# Editing a helical minibinder against an archaeal SH3 domain-containing protein

The starting design is a 67-residue minibinder that rests two helices against an SH3 domain-containing protein from unclassified Candidatus Bathyarchaeota. All structures and binding effects described here are computed, and none is measured.

Target sequence: MKRQRYRVVKEHRASFPYAMLASEGDEVTVGREDPEMPGWYWCKDGRGIEMWVPSTHLAIDGKKGKFTQDYNSTELDAAVGETVQRLGESLGWIECLNGQWRYGWIPLPKLEHLD

Starting binder: QSVAERFLRAAIQLRAFFEASVKLGESIEELRKFLFETLKKYLKGEDPKEVEEFFERMMKDFIEALQ

Predicted complex (target, then binder):
């Protein structure tokens, strides 16, 4: 199993105080693509949660999207010098687990690969 | 991935969502319903009785940690 570790080199604070939690097969309404981050779409789920979703996790047909895998949009607050373990990667973001078993996404530019 | 790692990984992700939602004032009763449906999907293929028992322990831990 590939176990990549990163060091946090720039502080990250979550951009949203809420998260979207979705399972493979769940449907969303697909809105605009982020002009700064290609492949990220502003989506609305069945609970009315609106959030950025990476196209790596969606089958998109016009304004309809269907999750092709589970997705949790939670971002991980992280201080410079922390070490995190990579759980996954999508379109410039790293899905992370830290040393205190906290989960969340961190932008790749805030991380330095250790191994 | 072992069965235990699969359950642990699901719990870690659901904890993150639970904590954020409670901070925003969402009803724990409604969160419980949503999280149970989500956990069943995350652990599809596992014994439903084991999933339910795990969910009850997980939610007890989540709620106790708020206090």
């Amino acid at each position: 199993m590939k176990r990549q570790r990163y060091r946090v080199v720039k502080e990250h604070r979550a951009s949203f105080p809420y998260a979207m939690l979705a399972s493979e097969g769940d449907e969303v309404t697909v809105g605009r693509e982020d002009p700064e981050m290609p492949g990220w779409y502003w989506c609305k789920d069945g609970r009315g949660i609106e959030m950025w979703v990476p196209s790596t996790h969606l089958a998109i047909d016009g304004k309809k999207g269907k999750f092709t895998q589970d997705y949790n949009s939670t971002e991980l607050d992280a201080a410079v010098g922390e070490t995190v373990q990579r759980l996954g990667e999508s379109l410039g973001w790293i899905e992370c687990l830290n040393g205190q078993w906290r989960y969340g996404w961190i932008p790749l530019p805030k991380l330095e690969h250790l191994d | 991935q072992s069965v235990a790692e699969r359950f642990l990984r699901a719990a870690i992700q659901l904890r993150a969502f639970f904590e954020a939602s409670v901070k925003l004032g969402e009803s724990i009763e409604e969160l419980r319903k949503f999280l149970f449906e989500t956990l069943k999907k995350y652990l599809k293929g596992e014994d439903p009785k084991e999933v339910e028992e795990f969910f009850e322990r997980m939610m007890k831990d989540f709620i106790e940690a708020l206090q």

Helix 1 runs from the target's strand residues L97, W101 and Y103 across to the loop spanning P17 to S23. Helix 2 meets the same loop, so target L21 sits among binder L14, F17, F34 and T38. Binder E19, E26 and K41 form salt bridges with target R102, R47 and D26, respectively.

Each candidate is built from, and compared with, the best design so far, which I call the incumbent.

## I12L

Binder I12, in helix 1, lies against target L97, W101 and Y103. Changing it to leucine is predicted to stabilize the complex, and the edit is kept. L12 retains L97 and W101 but leaves Y103, while binder Y42 picks up target L21. Leucine generally suits a helix better than β-branched isoleucine, which may explain the gain.

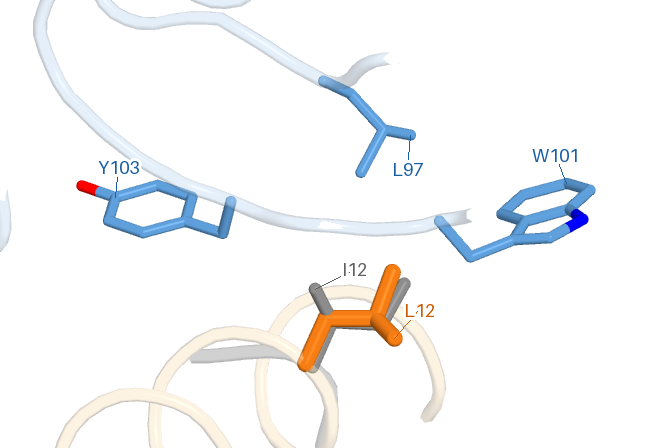
I12L beside target L97, W101 and Y103, with the old side chain gray, the new one orange and target residues blue. Each close-up shows one of several predicted models, with close polar atoms joined by dashes; the text goes by what most predictions agree on, which may be fewer bonds.

## F34E

In helix 2, binder F34 contacts target L21 and R47. The glutamate candidate ranks far worse and is dropped. It cannot be placed reliably on the target, so its contacts are unknown. Replacing a ring with a charge probably strips hydrophobic cover from L21.

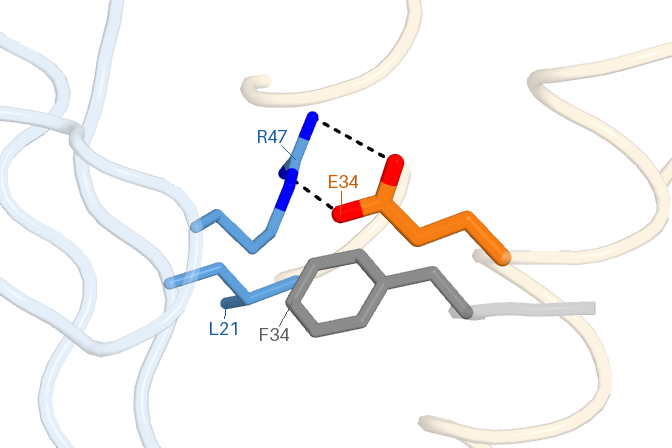
F34E with target L21 and R47.

## F17I

Binder F17 reaches from helix 1 to target A19 and L21. Isoleucine here is predicted to be severely damaging, so the phenylalanine stays. The model finds no trustworthy binding arrangement. Since isoleucine is also hydrophobic, the site plausibly needs the reach or flat shape of a ring.

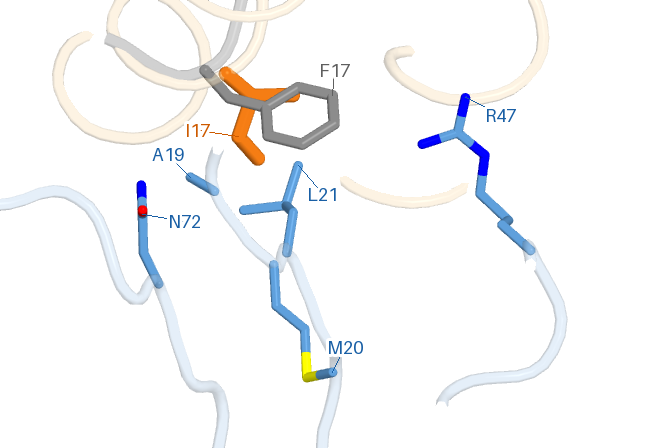
F17I laid onto the earlier design's pose, with target A19, M20, L21, R47 and N72.

## Q13M

Binder Q13, in helix 1, touches target Y103 and has a backbone hydrogen bond with target N72. Methionine makes a better predicted binder, which becomes the incumbent. M13 preserves both interactions and adds packing against target Y71 and N72, while binder Y42 settles against target A22. A flexible, nonpolar side chain likely fits between these tyrosines better than an amide does.

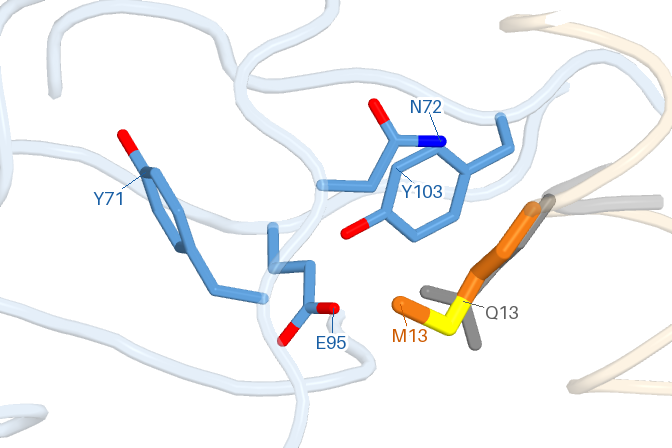
Q13M among target Y71, N72, E95 and Y103.

## T38V

Binder T38, in helix 2, rests against target L21. Valine is predicted to be neutral and is not adopted. It makes the same contact, although binder R9 loses a hydrogen bond to the backbone of target L87. The two side chains are similar in shape, so the hydroxyl appears unimportant.

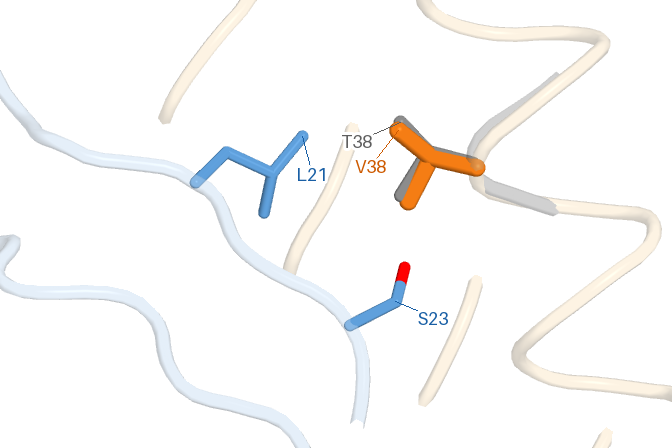
T38V next to target L21 and S23.

## F17Y

This edit adds a hydroxyl to binder F17, the ring against target A19 and L21. The candidate ranks about level with the incumbent, which stays. Y17 holds the same contacts. Together with the isoleucine result, this suggests that the aromatic ring is what matters.

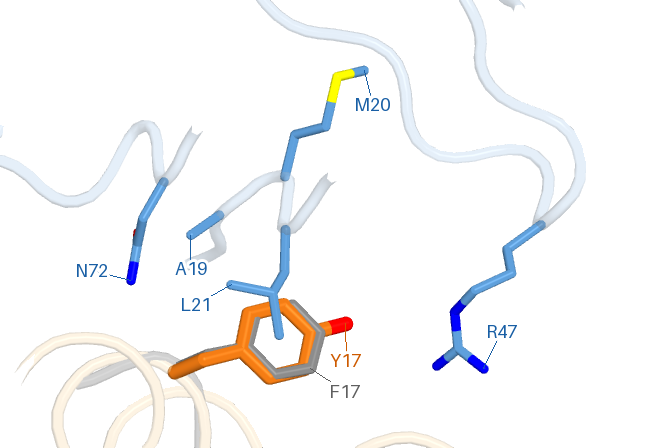
F17Y with target A19, M20, L21, R47 and N72.

## L8E, A20K and Y42F

In helix 1, binder L8 touches target W101, and binder A20 only grazes target P17. In helix 2, binder Y42 covers target L21, A22, S23 and D70 and hydrogen-bonds to the A22 backbone. The combination is predicted to be advantageous, and all three edits carry forward.

E8 trades W101 for a salt bridge with target R3. K20 hydrogen-bonds to the backbone of target F16 and lies along target Y18 and T74. F42 gives up A22 but keeps its other neighbors. Elsewhere, binder M13 gains target D70 and binder A16 gains target Y103, while binder R9 loses both its L87 hydrogen bond and an unfavorable closeness to R3. Better charge matching and broader packing could both help, but no single edit can take the credit.

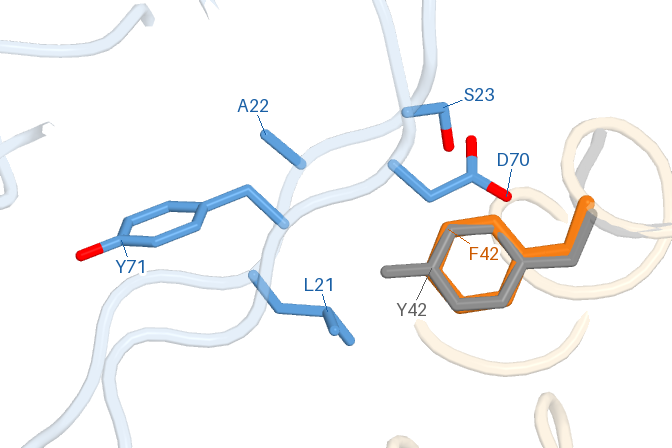
Y42F beside target L21, A22, S23, D70 and Y71.

## L12F

Binder L12 sits against target L97 and W101. Phenylalanine is predicted to be tolerated, without a gain, so leucine remains. The ring meets the same residues, suggesting that this patch has room for more bulk but does not reward it.

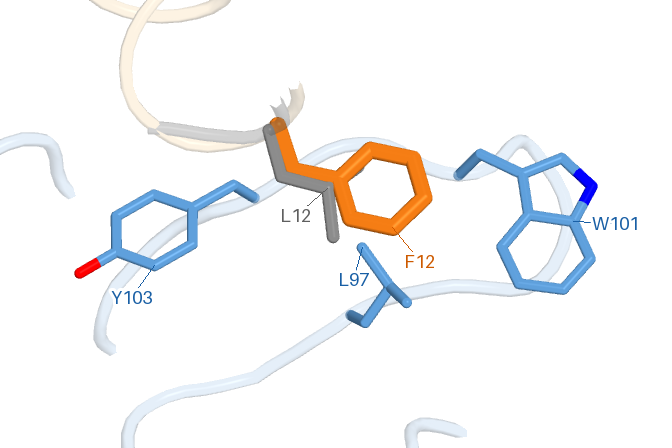
L12F near target L97, W101 and Y103.

## A16K, F17Y and F42K

Binder A16 fits against target T74 and Y103, F17 now spans target A19, M20 and L21, and F42 covers target L21, S23 and D70. Together, these edits are predicted to destabilize the complex greatly, and none is kept.

K16 loses Y103 and brings a positive charge close to target R102. K42 forms a salt bridge with D70 but abandons L21 and S23. The salt bridges from binder E8 to target R3 and from binder R9 to target E95 also disappear. Y17 keeps its contacts and was neutral alone, so the lysines are the likelier culprits, though their effects cannot be separated.

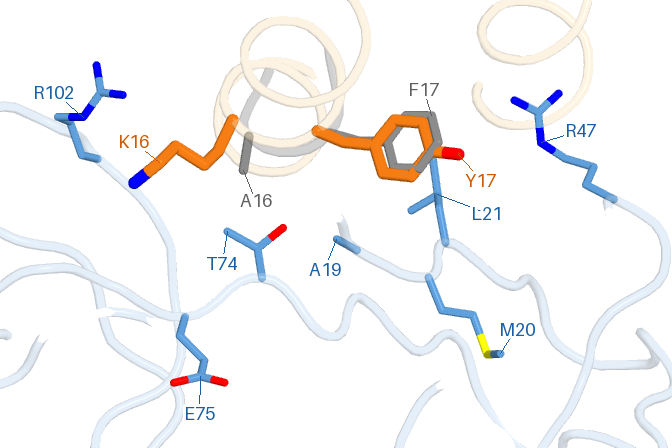
F17Y and A16K with target A19, M20, L21, R47, T74, E75 and R102.

## K41R

Binder K41, in helix 2, touches target S23 and pairs with target D26. Arginine leaves the ranking essentially unchanged and is not taken up. It retains both interactions and adds a hydrogen bond to the backbone of target E24. That bond may be worth little in competition with water.

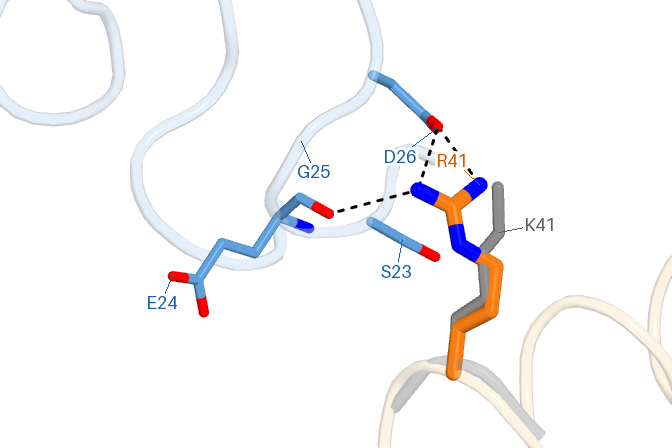
K41R alongside target S23, E24, G25 and D26.

## E8D, E19I and F34E

Binder E8 and E19 pair with target R3 and R102, respectively, while binder F34 lies against target L21 and R47. This candidate is a much poorer predicted binder and is discarded.

D8 makes no lasting contact, and I19 only brushes R102. E34 forms a salt bridge with R47 but leaves L21, and binder F17 loses target M20. F34E was very damaging alone, so it could account for much of the loss. The new ion pair apparently does not make up for what is removed.

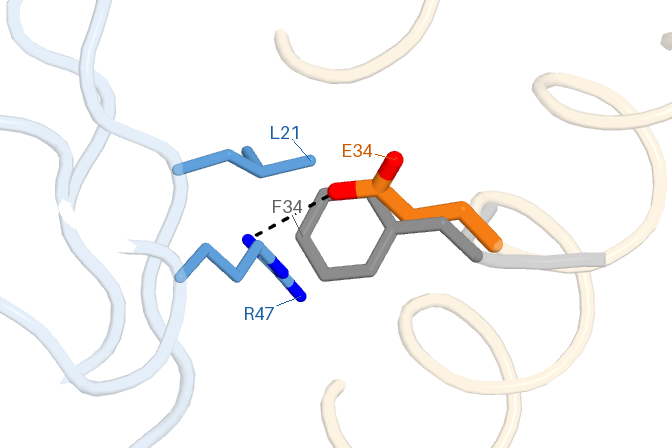
F34E shown against target L21 and R47.

## E8D

Here the only edit shortens binder E8, the partner of target R3. The change is predicted to be neutral, and E8 stays. D8 has no persistent hold on the target, so the salt bridge seems dispensable. That points toward the other edits in the previous candidate as the source of its loss.

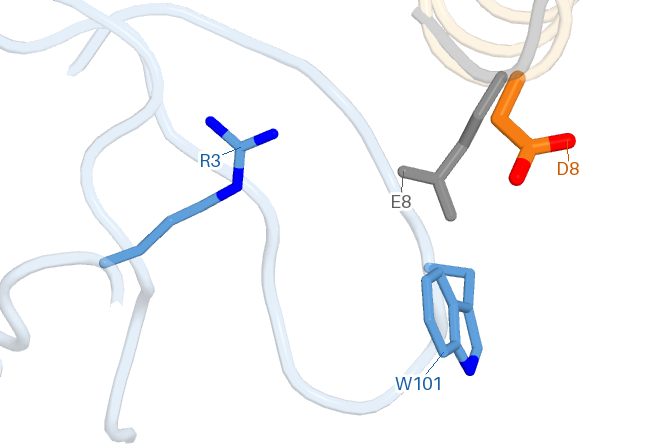
E8D near target R3 and W101.

## M13Q, K20A and F42W

Binder M13 contacts target D70, Y71, N72 and Y103. Binder K20 engages target F16, Y18 and T74, and binder F42 covers target L21, S23 and D70. The set is predicted to be deleterious, and the incumbent stands.

Q13 gains a hydrogen bond to Y103 but loses the packing against D70, Y71 and N72, while A20 just skims target P17. W42 keeps its neighbors and adds hydrogen bonds to target S23 and the A22 backbone. The salt bridges of binder E8 and R9 are lost. Undoing the favorable Q13M edit probably contributes, but the tryptophan cannot be judged separately.

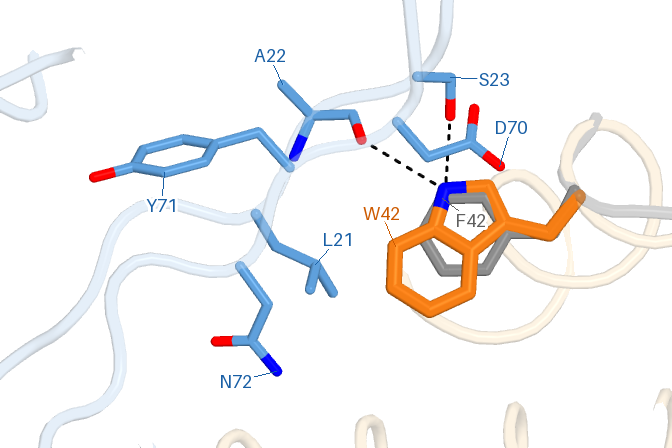
F42W with target L21, A22, S23, D70, Y71 and N72.

## K41A

This edit trims binder K41, which touches target S23 and bridges to target D26. Alanine is predicted to be tolerated, but offers no advantage and is not kept. The salt bridge vanishes and only a faint S23 contact remains. As with arginine, the ranking hardly moves, so this site probably contributes little.

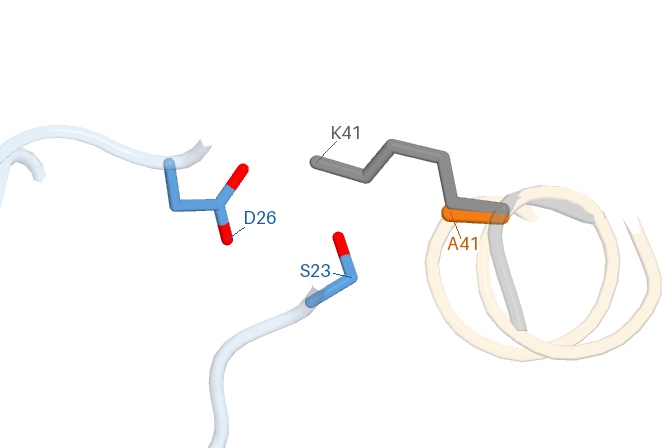
K41A beside target S23 and D26.

## R9I

Binder R9, in helix 1, forms a salt bridge with target E95. The isoleucine candidate ranks about the same, so arginine remains. I9 only grazes target R3 and L87, binder E5 replaces E8 as the partner of R3, and binder M13 loses target D70 and Y71. The contacts do not explain why these losses cost so little.

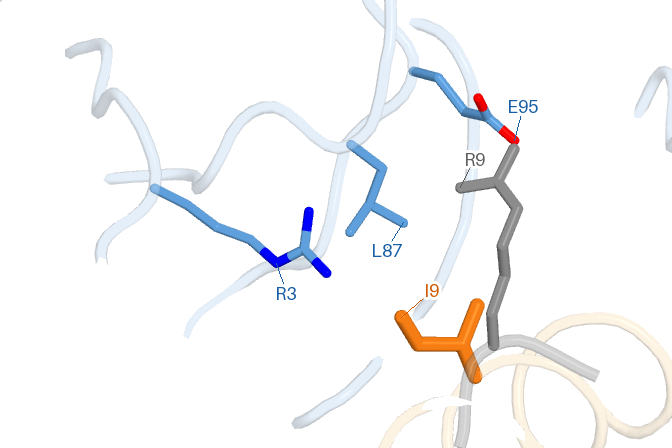
R9I among target R3, L87 and E95.

## K20I

Binder K20 hydrogen-bonds to the backbone of target F16 and lies along target Y18 and T74. Isoleucine is predicted to be neutral, and the incumbent is retained. I20 nestles against target P17 and Y18, while binder L24 loses P17. Nonpolar contact may be compensating for the missing hydrogen bond.

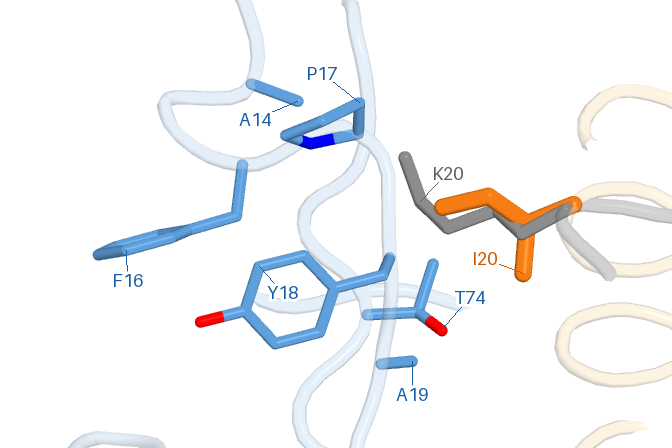
K20I with target A14, F16, P17, Y18, A19 and T74.

## The resulting design

The best design carries L8E, I12L, Q13M, A20K and Y42F. It ranks far better than the start, and its interface is predicted with confidence.

Final binder: QSVAERFERAALMLRAFFEKSVKLGESIEELRKFLFETLKKFLKGEDPKEVEEFFERMMKDFIEALQ

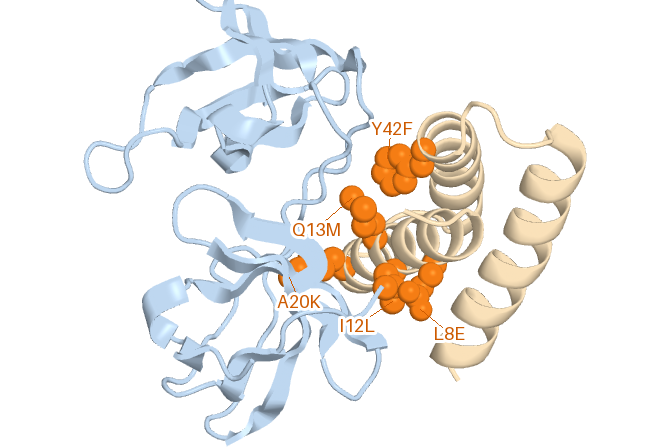
The final complex, with the target pale blue, the binder pale orange and the side chains that differ from the start as orange spheres.

## What this target wants from a binder

The predictions favor hydrophobic cover around target L21, especially an aromatic ring at binder position 17 (phenylalanine or tyrosine) and phenylalanine at 34. Threonine and valine serve equally at 38. Along helix 1, they favor leucine or phenylalanine at 12 against target L97 and W101, and methionine at 13 between target Y71 and Y103. Lysine and isoleucine both work at 20. Alanine at 16 and phenylalanine at 42 belong to the best design, though neither position is tested alone.

The salt bridges from binder positions 8, 9 and 41 can each be removed at little predicted cost. The predictions argue against isoleucine at 17, glutamate at 34, and lysines at 16 and 42 together. In particular, they disfavor giving up packing on target L21 to gain a salt bridge.